Q: How does a small protein grip a site where exposed strands mix greasy side chains with charges and backbone groups that water already satisfies? The target is a bacterial VOC family protein, and the binder is a 65-residue minibinder.

Target sequence: MIDHVGLDVRDYQKSLAFYRKALAPLDYELIVEIQGWAGFGRGGVPTFWIRGGRQTSQAVHIALRAKSREQVGAFHAAALAAGGRDNGEPGPRPHEHDYGAFVEDPDGHNIEAVCGEPA

Starting binder: EPVTTVEARAKFRKGGELYEAFAIRTRRGFLWLAIFNKSRDNELVAAIKLSKKEFEKLKKILLAQ

The predicted pose of the binder on its target:
Amino acid sequence: MIDHVGLDVRDYQKSLAFYRKALAPLDYELIVEIQGWAGFGRGGVPTFWIRGGRQTSQAVHIALRAKSREQVGAFHAAALAAGGRDNGEPGPRPHEHDYGAFVEDPDGHNIEAVCGEPA
Amino acid sequence: EPVTTVEARAKFRKGGELYEAFAIRTRRGFLWLAIFNKSRDNELVAAIKLSKKEFEKLKKILLAQ
Repeated sequence: MIDHVGLDVRDYQKSLAFYRKALAPLDYELIVEIQGWAGFGRGGVPTFWIRGGRQTSQAVHIALRAKSREQVGAFHAAALAAGGRDNGEPGPRPHEHDYGAFVEDPDGHNIEAVCGEPA
Repeated sequence: EPVTTVEARAKFRKGGELYEAFAIRTRRGFLWLAIFNKSRDNELVAAIKLSKKEFEKLKKILLAQ
């Protein structure tokens, strides 16, 4: 089980604004900002971190579990409205047996919200 | 109100590297110790949630530096 993740981002303020909007539908909030780091999470516990002022050499893919298909759709809409780039509309992912959506963040990181298929 | 309030901070050396520790309070009132390695591009080394009693002890230690 992953305890937390940290992403390097080029423009701290731009990415901070993006993630504050994009992660809100997944019940994430900005918990802490300290020394060029921002930590987002649920229940007051930061588990998704960004650090500004660094050139990332390679984009990564992070999938965050959503509680419902509605949250997946809301994530996708919010991330696009925050300036993300569409990388996969909300929908079933047949080979994964999941329902998911993908948006690229300002640095090209591929952020996914995913939930299980209905039983 | 600010997301994070720094109530105390201090630098220290360990194994030839420079670190900085922070006693911080978040907007929801949670209390944290955060430690950064200043010698390694400000790497976040620890983020530890503290009780009120632990936080007051930490603040005293950091402010005495």

A: It has to bury nonpolar surface without stranding polar groups, and each mutant tests that balance against the baseline, the best design so far. All structures and binding changes here are computed, not measured.

Q: Binder Phe22 rests on target Ile34 and Gln35, while binder Asn42 hydrogen-bonds with Gln35 and Trp37. What happens with leucine in place of Phe22 and threonine in place of Asn42?

A: The mutant ranks worse, so the starting design stays. It has no reliable predicted placement, which leaves its contacts and each mutation's share unknown.

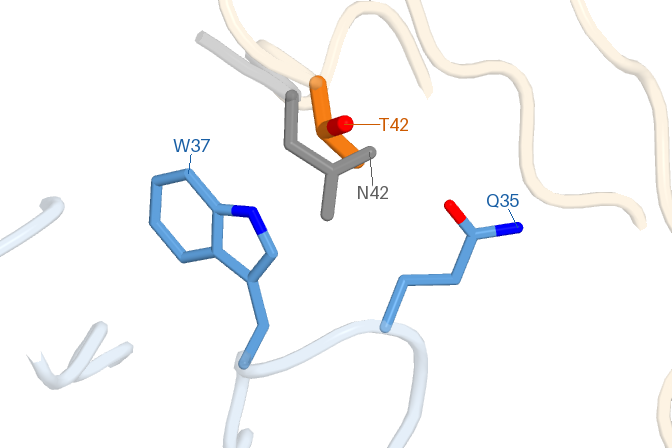
Threonine in place of Asn42, with the old side chain gray, the new one orange, and target Gln35 and Trp37 blue. Throughout, dashed lines are the polar contacts of just the one model drawn; the discussion ignores those that don't recur across predictions.

Q: What about serine in place of Arg28, a binder loop residue salt-bridged to target Glu29?

A: Computed binding is about level, and the baseline stands. Serine finds no lasting partner, suggesting that this salt bridge adds little overall.

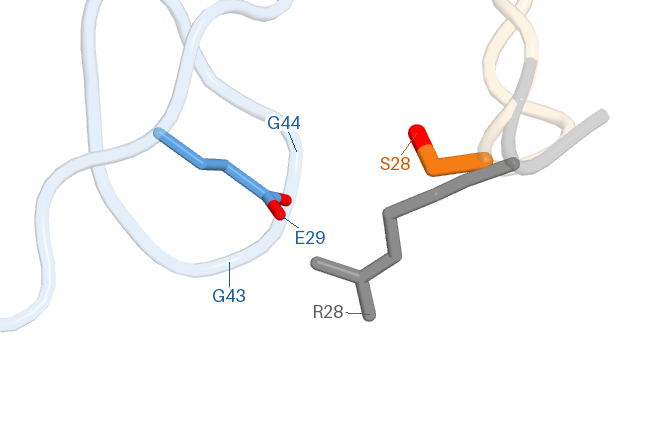
Serine in place of Arg28, with target Glu29, Gly43 and Gly44.

Q: Binder Trp32 lies against target Pro46, and binder Ala47 grazes Trp49. How about phenylalanine in place of Trp32 and valine in place of Ala47?

A: The calculation favors the pair, which becomes the baseline. Phe32 meets target Ile31 as well as Pro46, and Val47 settles against Trp49. A closer nonpolar fit probably helps, though neither mutation can be credited alone.

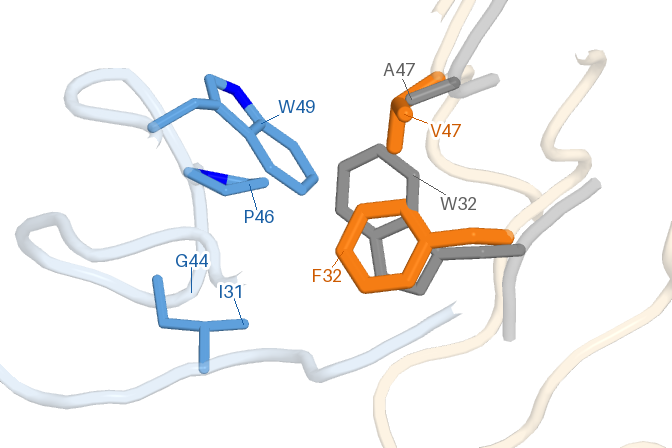
Phenylalanine in place of Trp32 and valine in place of Ala47, with target Ile31, Pro46 and Trp49.

Q: Thr4, in the binder's first strand, contacts target Val32 and hydrogen-bonds to the Glu33 backbone; binder Lys38 bonds to Gln35. What of leucine in place of Thr4 and arginine in place of Lys38?

A: Computed binding goes down sharply, and both are dropped. The predicted complex is too uncertain for contacts to explain why.

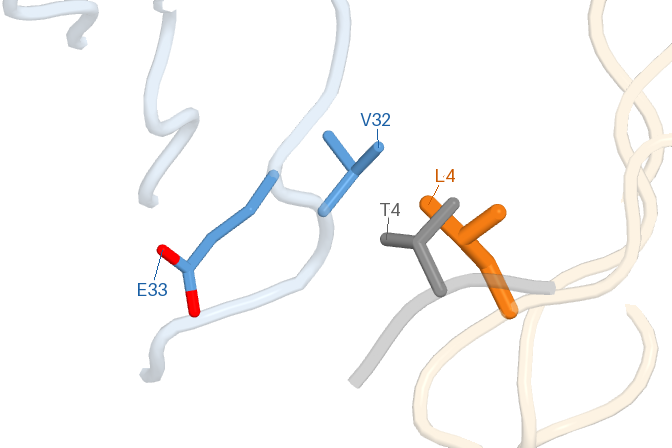
Leucine in place of Thr4, with target Val32 and Glu33.

Q: Binder Glu20 brushes target Gln35, and binder Leu44 nestles against Trp37 and Trp49. And with alanine in place of Glu20 and proline in place of Leu44?

A: This mutant underperforms in silico. Ala20 has no stable contact, and Pro44 keeps only Trp37. Proline's short reach and missing backbone NH may suit this strand poorly.

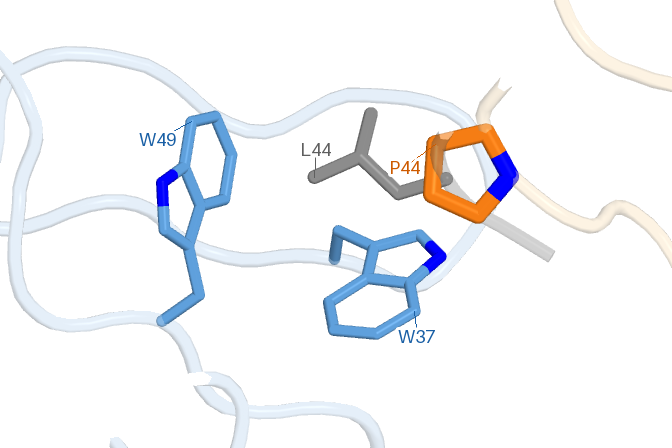
Proline in place of Leu44, with target Trp37 and Trp49.

Q: Binder Phe30 covers target Gly44, while Leu62, in the binder's helix, has no regular target partner. What about asparagine in place of Phe30 and methionine in place of Leu62?

A: They are predicted to be harmless, but are not kept. Asn30 hydrogen-bonds to the Gly44 backbone, perhaps offsetting lost packing, and Met62 stays unengaged.

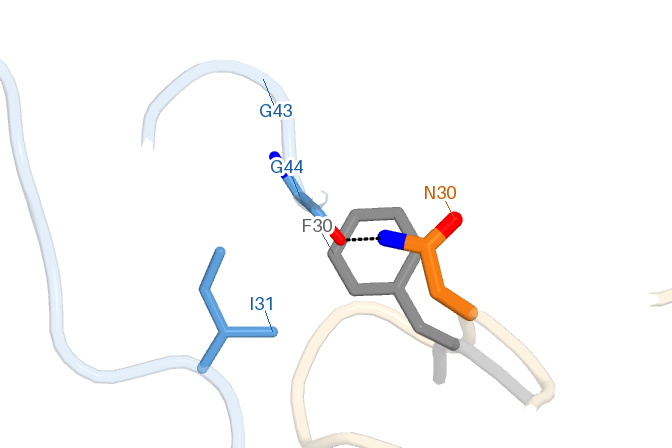
Asparagine in place of Phe30, with target Ile31, Gly43 and Gly44.

Q: Binder Ile24 skims target Val32 and Ile34. How does alanine in place of Ile24 fare with tyrosine in place of Leu44, against the target's tryptophans?

A: The pair is disfavored by the calculation. Tyr44 keeps Trp37 and Trp49 and adds target His4, while Ala24 only grazes Ile34. The added contact doesn't explain the decline; the ring may fit awkwardly, or alanine may leave a gap.

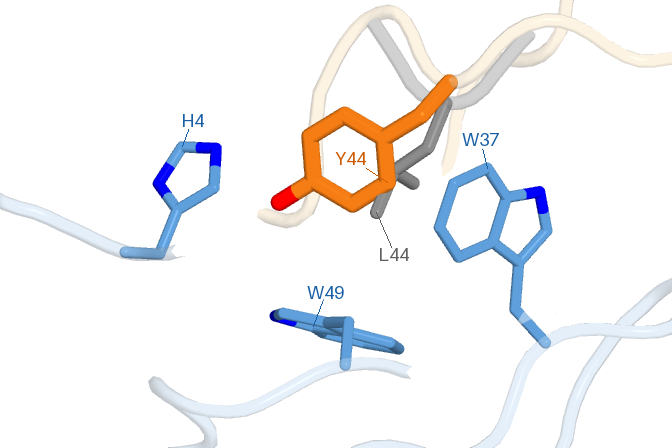
Tyrosine in place of Leu44, with target His4, Trp37 and Trp49.

Q: And aspartate in place of Phe22 with methionine in place of Phe30? The first ring covers target Ile34 and Gln35, the second Gly44.

A: That ranks far worse. Asp22 hydrogen-bonds to Gln35 but abandons Ile34, while Met30 still covers Gly44. Since position 30 tolerates asparagine, the likelier culprit is trading a ring for a charge beside nonpolar Ile34.

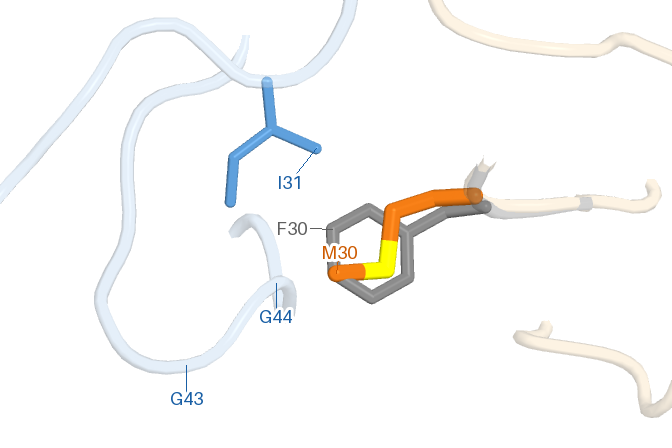
Methionine in place of Phe30, with target Ile31, Gly43 and Gly44.

Q: Binder Glu43 only just reaches target Trp37 and Arg51. What does leucine in place of Glu43 do?

A: The ranking hardly moves, so glutamate stays. Leucine touches the same residues just as lightly, as might be expected at the interface's rim.

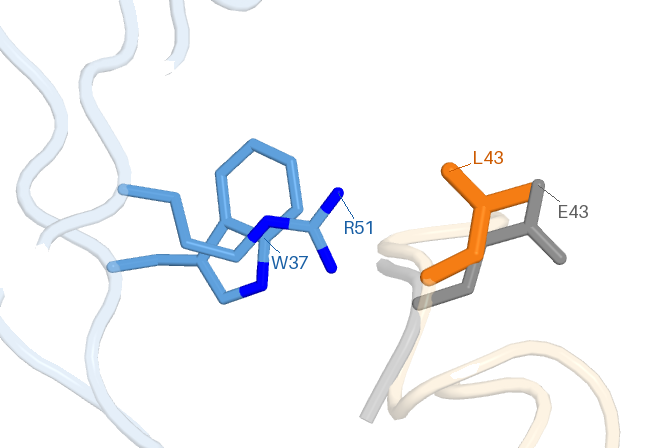
Leucine in place of Glu43, with target Trp37 and Arg51.

Q: Binder Phe32 sits on target Ile31 and Pro46, and binder Leu44 on Trp37 and Trp49. What follows from glutamate in place of Phe32 and phenylalanine in place of Leu44?

A: Computed binding goes down. Glu32 merely skims target Ile31, Gly44 and Pro46, while Phe44 keeps both tryptophans and adds His4. A carboxylate probably suits that nonpolar patch badly, though the ring at 44 may also cost something.

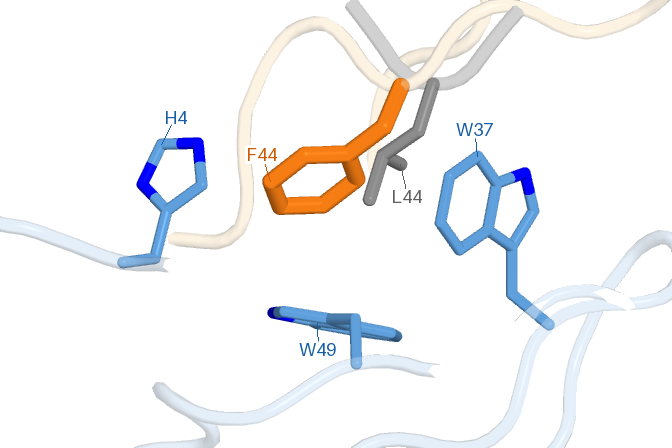
Phenylalanine in place of Leu44, with target His4, Trp37 and Trp49.

Q: What about proline in place of Val3, a binder loop residue lying across target Leu30, Val32 and Glu33?

A: It is predicted to be harmful. Proline holds none of those contacts steadily, so packing along this target strand appears to matter.

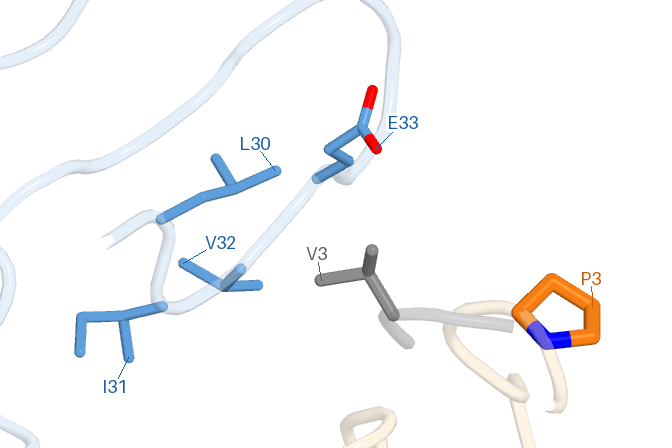
Proline in place of Val3, with target Leu30 through Glu33.

Q: Binder Phe22 leans on target Ile34 and Gln35, and binder Ile24 lightly meets Val32 and Ile34. How about serine in place of Phe22 and methionine in place of Ile24?

A: The calculation strongly disfavors them and gives no trustworthy arrangement. Each mutant lacking Phe22 has ranked lower, which implicates the ring, although another mutation always comes along.

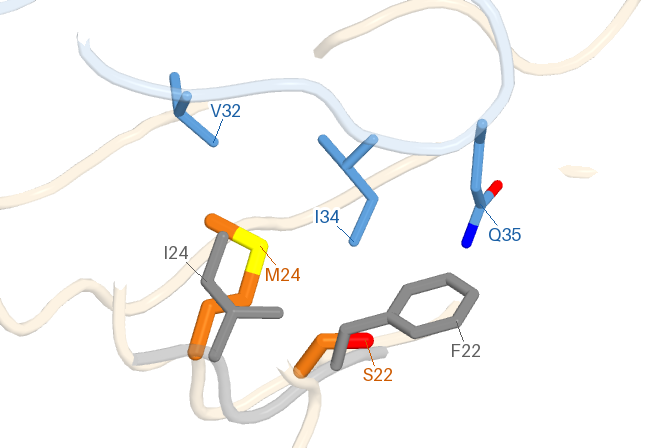
Serine in place of Phe22 and methionine in place of Ile24, with target Val32, Ile34 and Gln35.

Q: Binder Val3 spans target Leu30, Val32 and Glu33, and binder Arg27 sits near the target's similarly charged Arg20. What of methionine in place of Val3 and lysine in place of Arg27?

A: They rank about even with the baseline, which is retained. Methionine preserves valine's contacts. Lys27 has no persistent target contact, so any repulsion relieved seems minor.

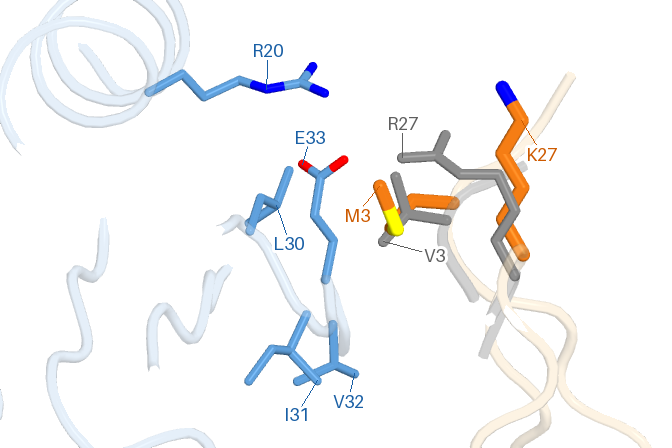
Methionine in place of Val3 and lysine in place of Arg27, with target Arg20 and Leu30 through Glu33.

Q: Binder Glu20 grazes target Gln35, and binder Glu43 brushes Trp37 and Arg51. What happens with lysine in place of Glu20 and tryptophan in place of Glu43?

A: Computed binding is essentially unchanged, and neither is adopted. Lys20 remains marginal, while Trp43 presses against Trp37 and Arg51. Contacts shift elsewhere, with binder Phe32 leaving target Ile31, so gains and losses may cancel.

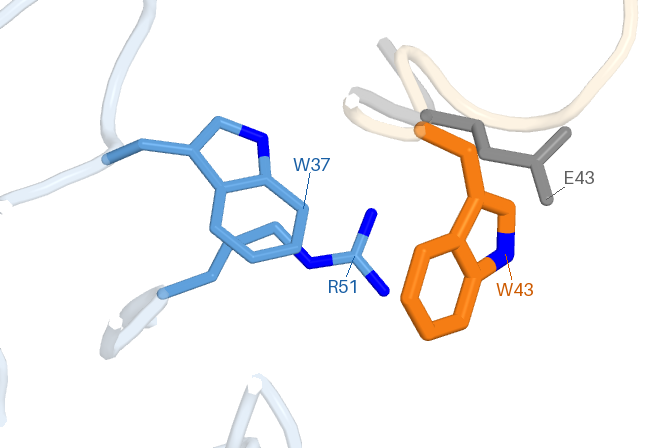
Tryptophan in place of Glu43, with target Trp37 and Arg51.

Q: Binder Thr4 touches target Val32 and bonds to the Glu33 backbone; binder Lys11 has no steady target partner. And isoleucine in place of Thr4 with proline in place of Lys11?

A: This mutant outperforms the baseline in silico and replaces it. Ile4 gives up the hydrogen bond and lies on target Val32 and Ile34, while Pro11 stays unengaged. Isoleucine, unlike leucine, shares threonine's strand-friendly beta branching, which may matter, but proline could also contribute by shaping the binder.

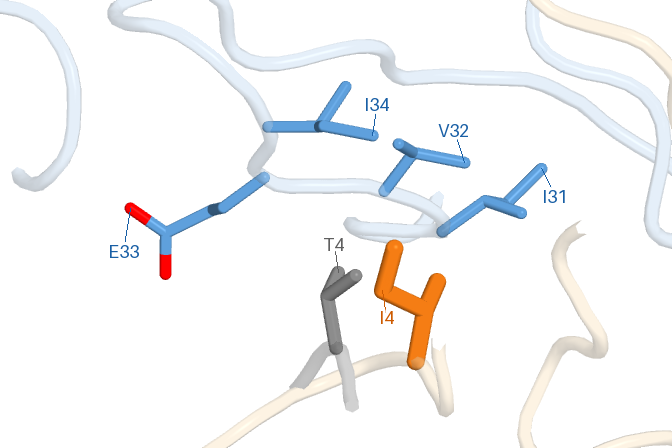
Isoleucine in place of Thr4, with target Ile31 through Ile34.

Q: Val47, in the binder's fourth strand, contacts target Trp49. What does phenylalanine in place of Val47 do?

A: Computed binding goes up, making this the baseline. The ring keeps Trp49 and extends to target Val32 and Pro46. Bridging these nonpolar residues apparently outweighs the lost hydrogen bond from binder Asn42 to target Gln35.

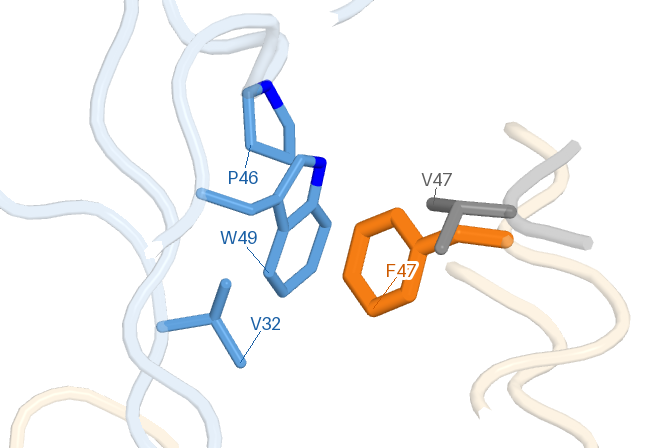
Phenylalanine in place of Val47, with target Val32, Pro46 and Trp49.

Q: How about valine in place of Phe36, a binder strand residue covering target Ile34, Gln35 and Trp37?

A: The calculation is roughly indifferent, and Phe36 stays. Valine retains only Gln35, so the contacts don't explain this tolerance.

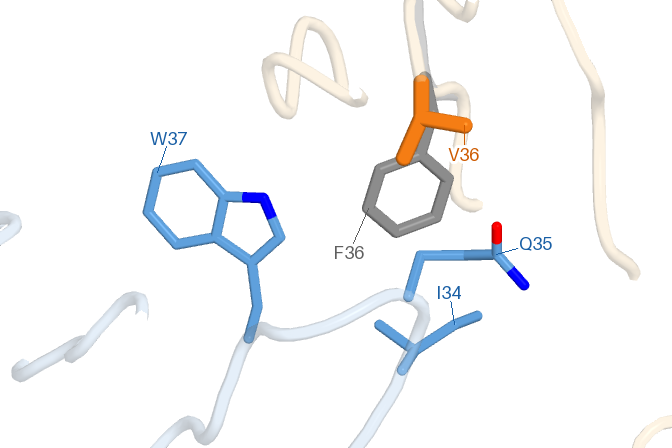
Valine in place of Phe36, with target Ile34, Gln35 and Trp37.

Q: Which design ranks best overall?

A: The one carrying Ile4, Pro11, Phe32 and Phe47. It ranks far better than the start, and its interface is predicted with confidence.

Its sequence: EPVITVEARAPFRKGGELYEAFAIRTRRGFLFLAIFNKSRDNELVAFIKLSKKEFEKLKKILLAQ

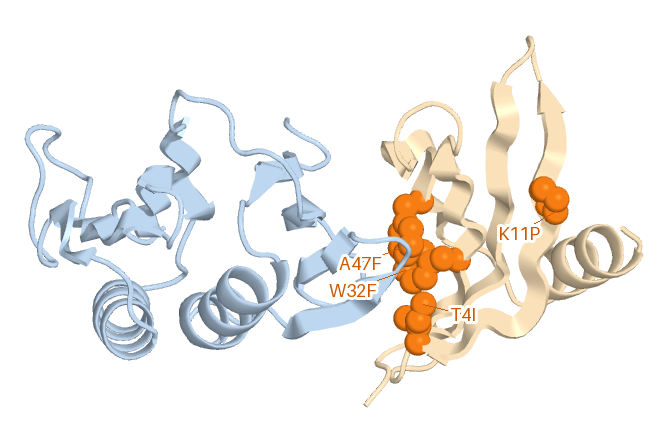
The whole final complex, with the target pale blue, the binder pale orange, and side chains that differ from the start as orange spheres.

Q: What does this target want from a binder?

A: The predictions favor well-fitted nonpolar cover for the target's Leu30 to Ile34 strand and its Trp37, Pro46 and Trp49. On the binder, the clearest case is phenylalanine at 47, along with valine or methionine at 3. Paired mutations point less firmly to isoleucine at 4, phenylalanine at 22 and 32, and leucine at 44. Around that core, binder Lys38 hydrogen-bonds to target Gln35, and the backbones of binder Asp41 and Asn42 bond to target Arg51 and Trp37, respectively.

Binder positions 28, 30, 36 and 43 look tolerant. The predictions argue against proline at 3 and, more tentatively, against smaller residues at 22, a negative charge at 32, and proline or an aromatic ring at 44. Extra contact alone does not reliably raise computed binding; the side chain seems to need the right shape for its patch.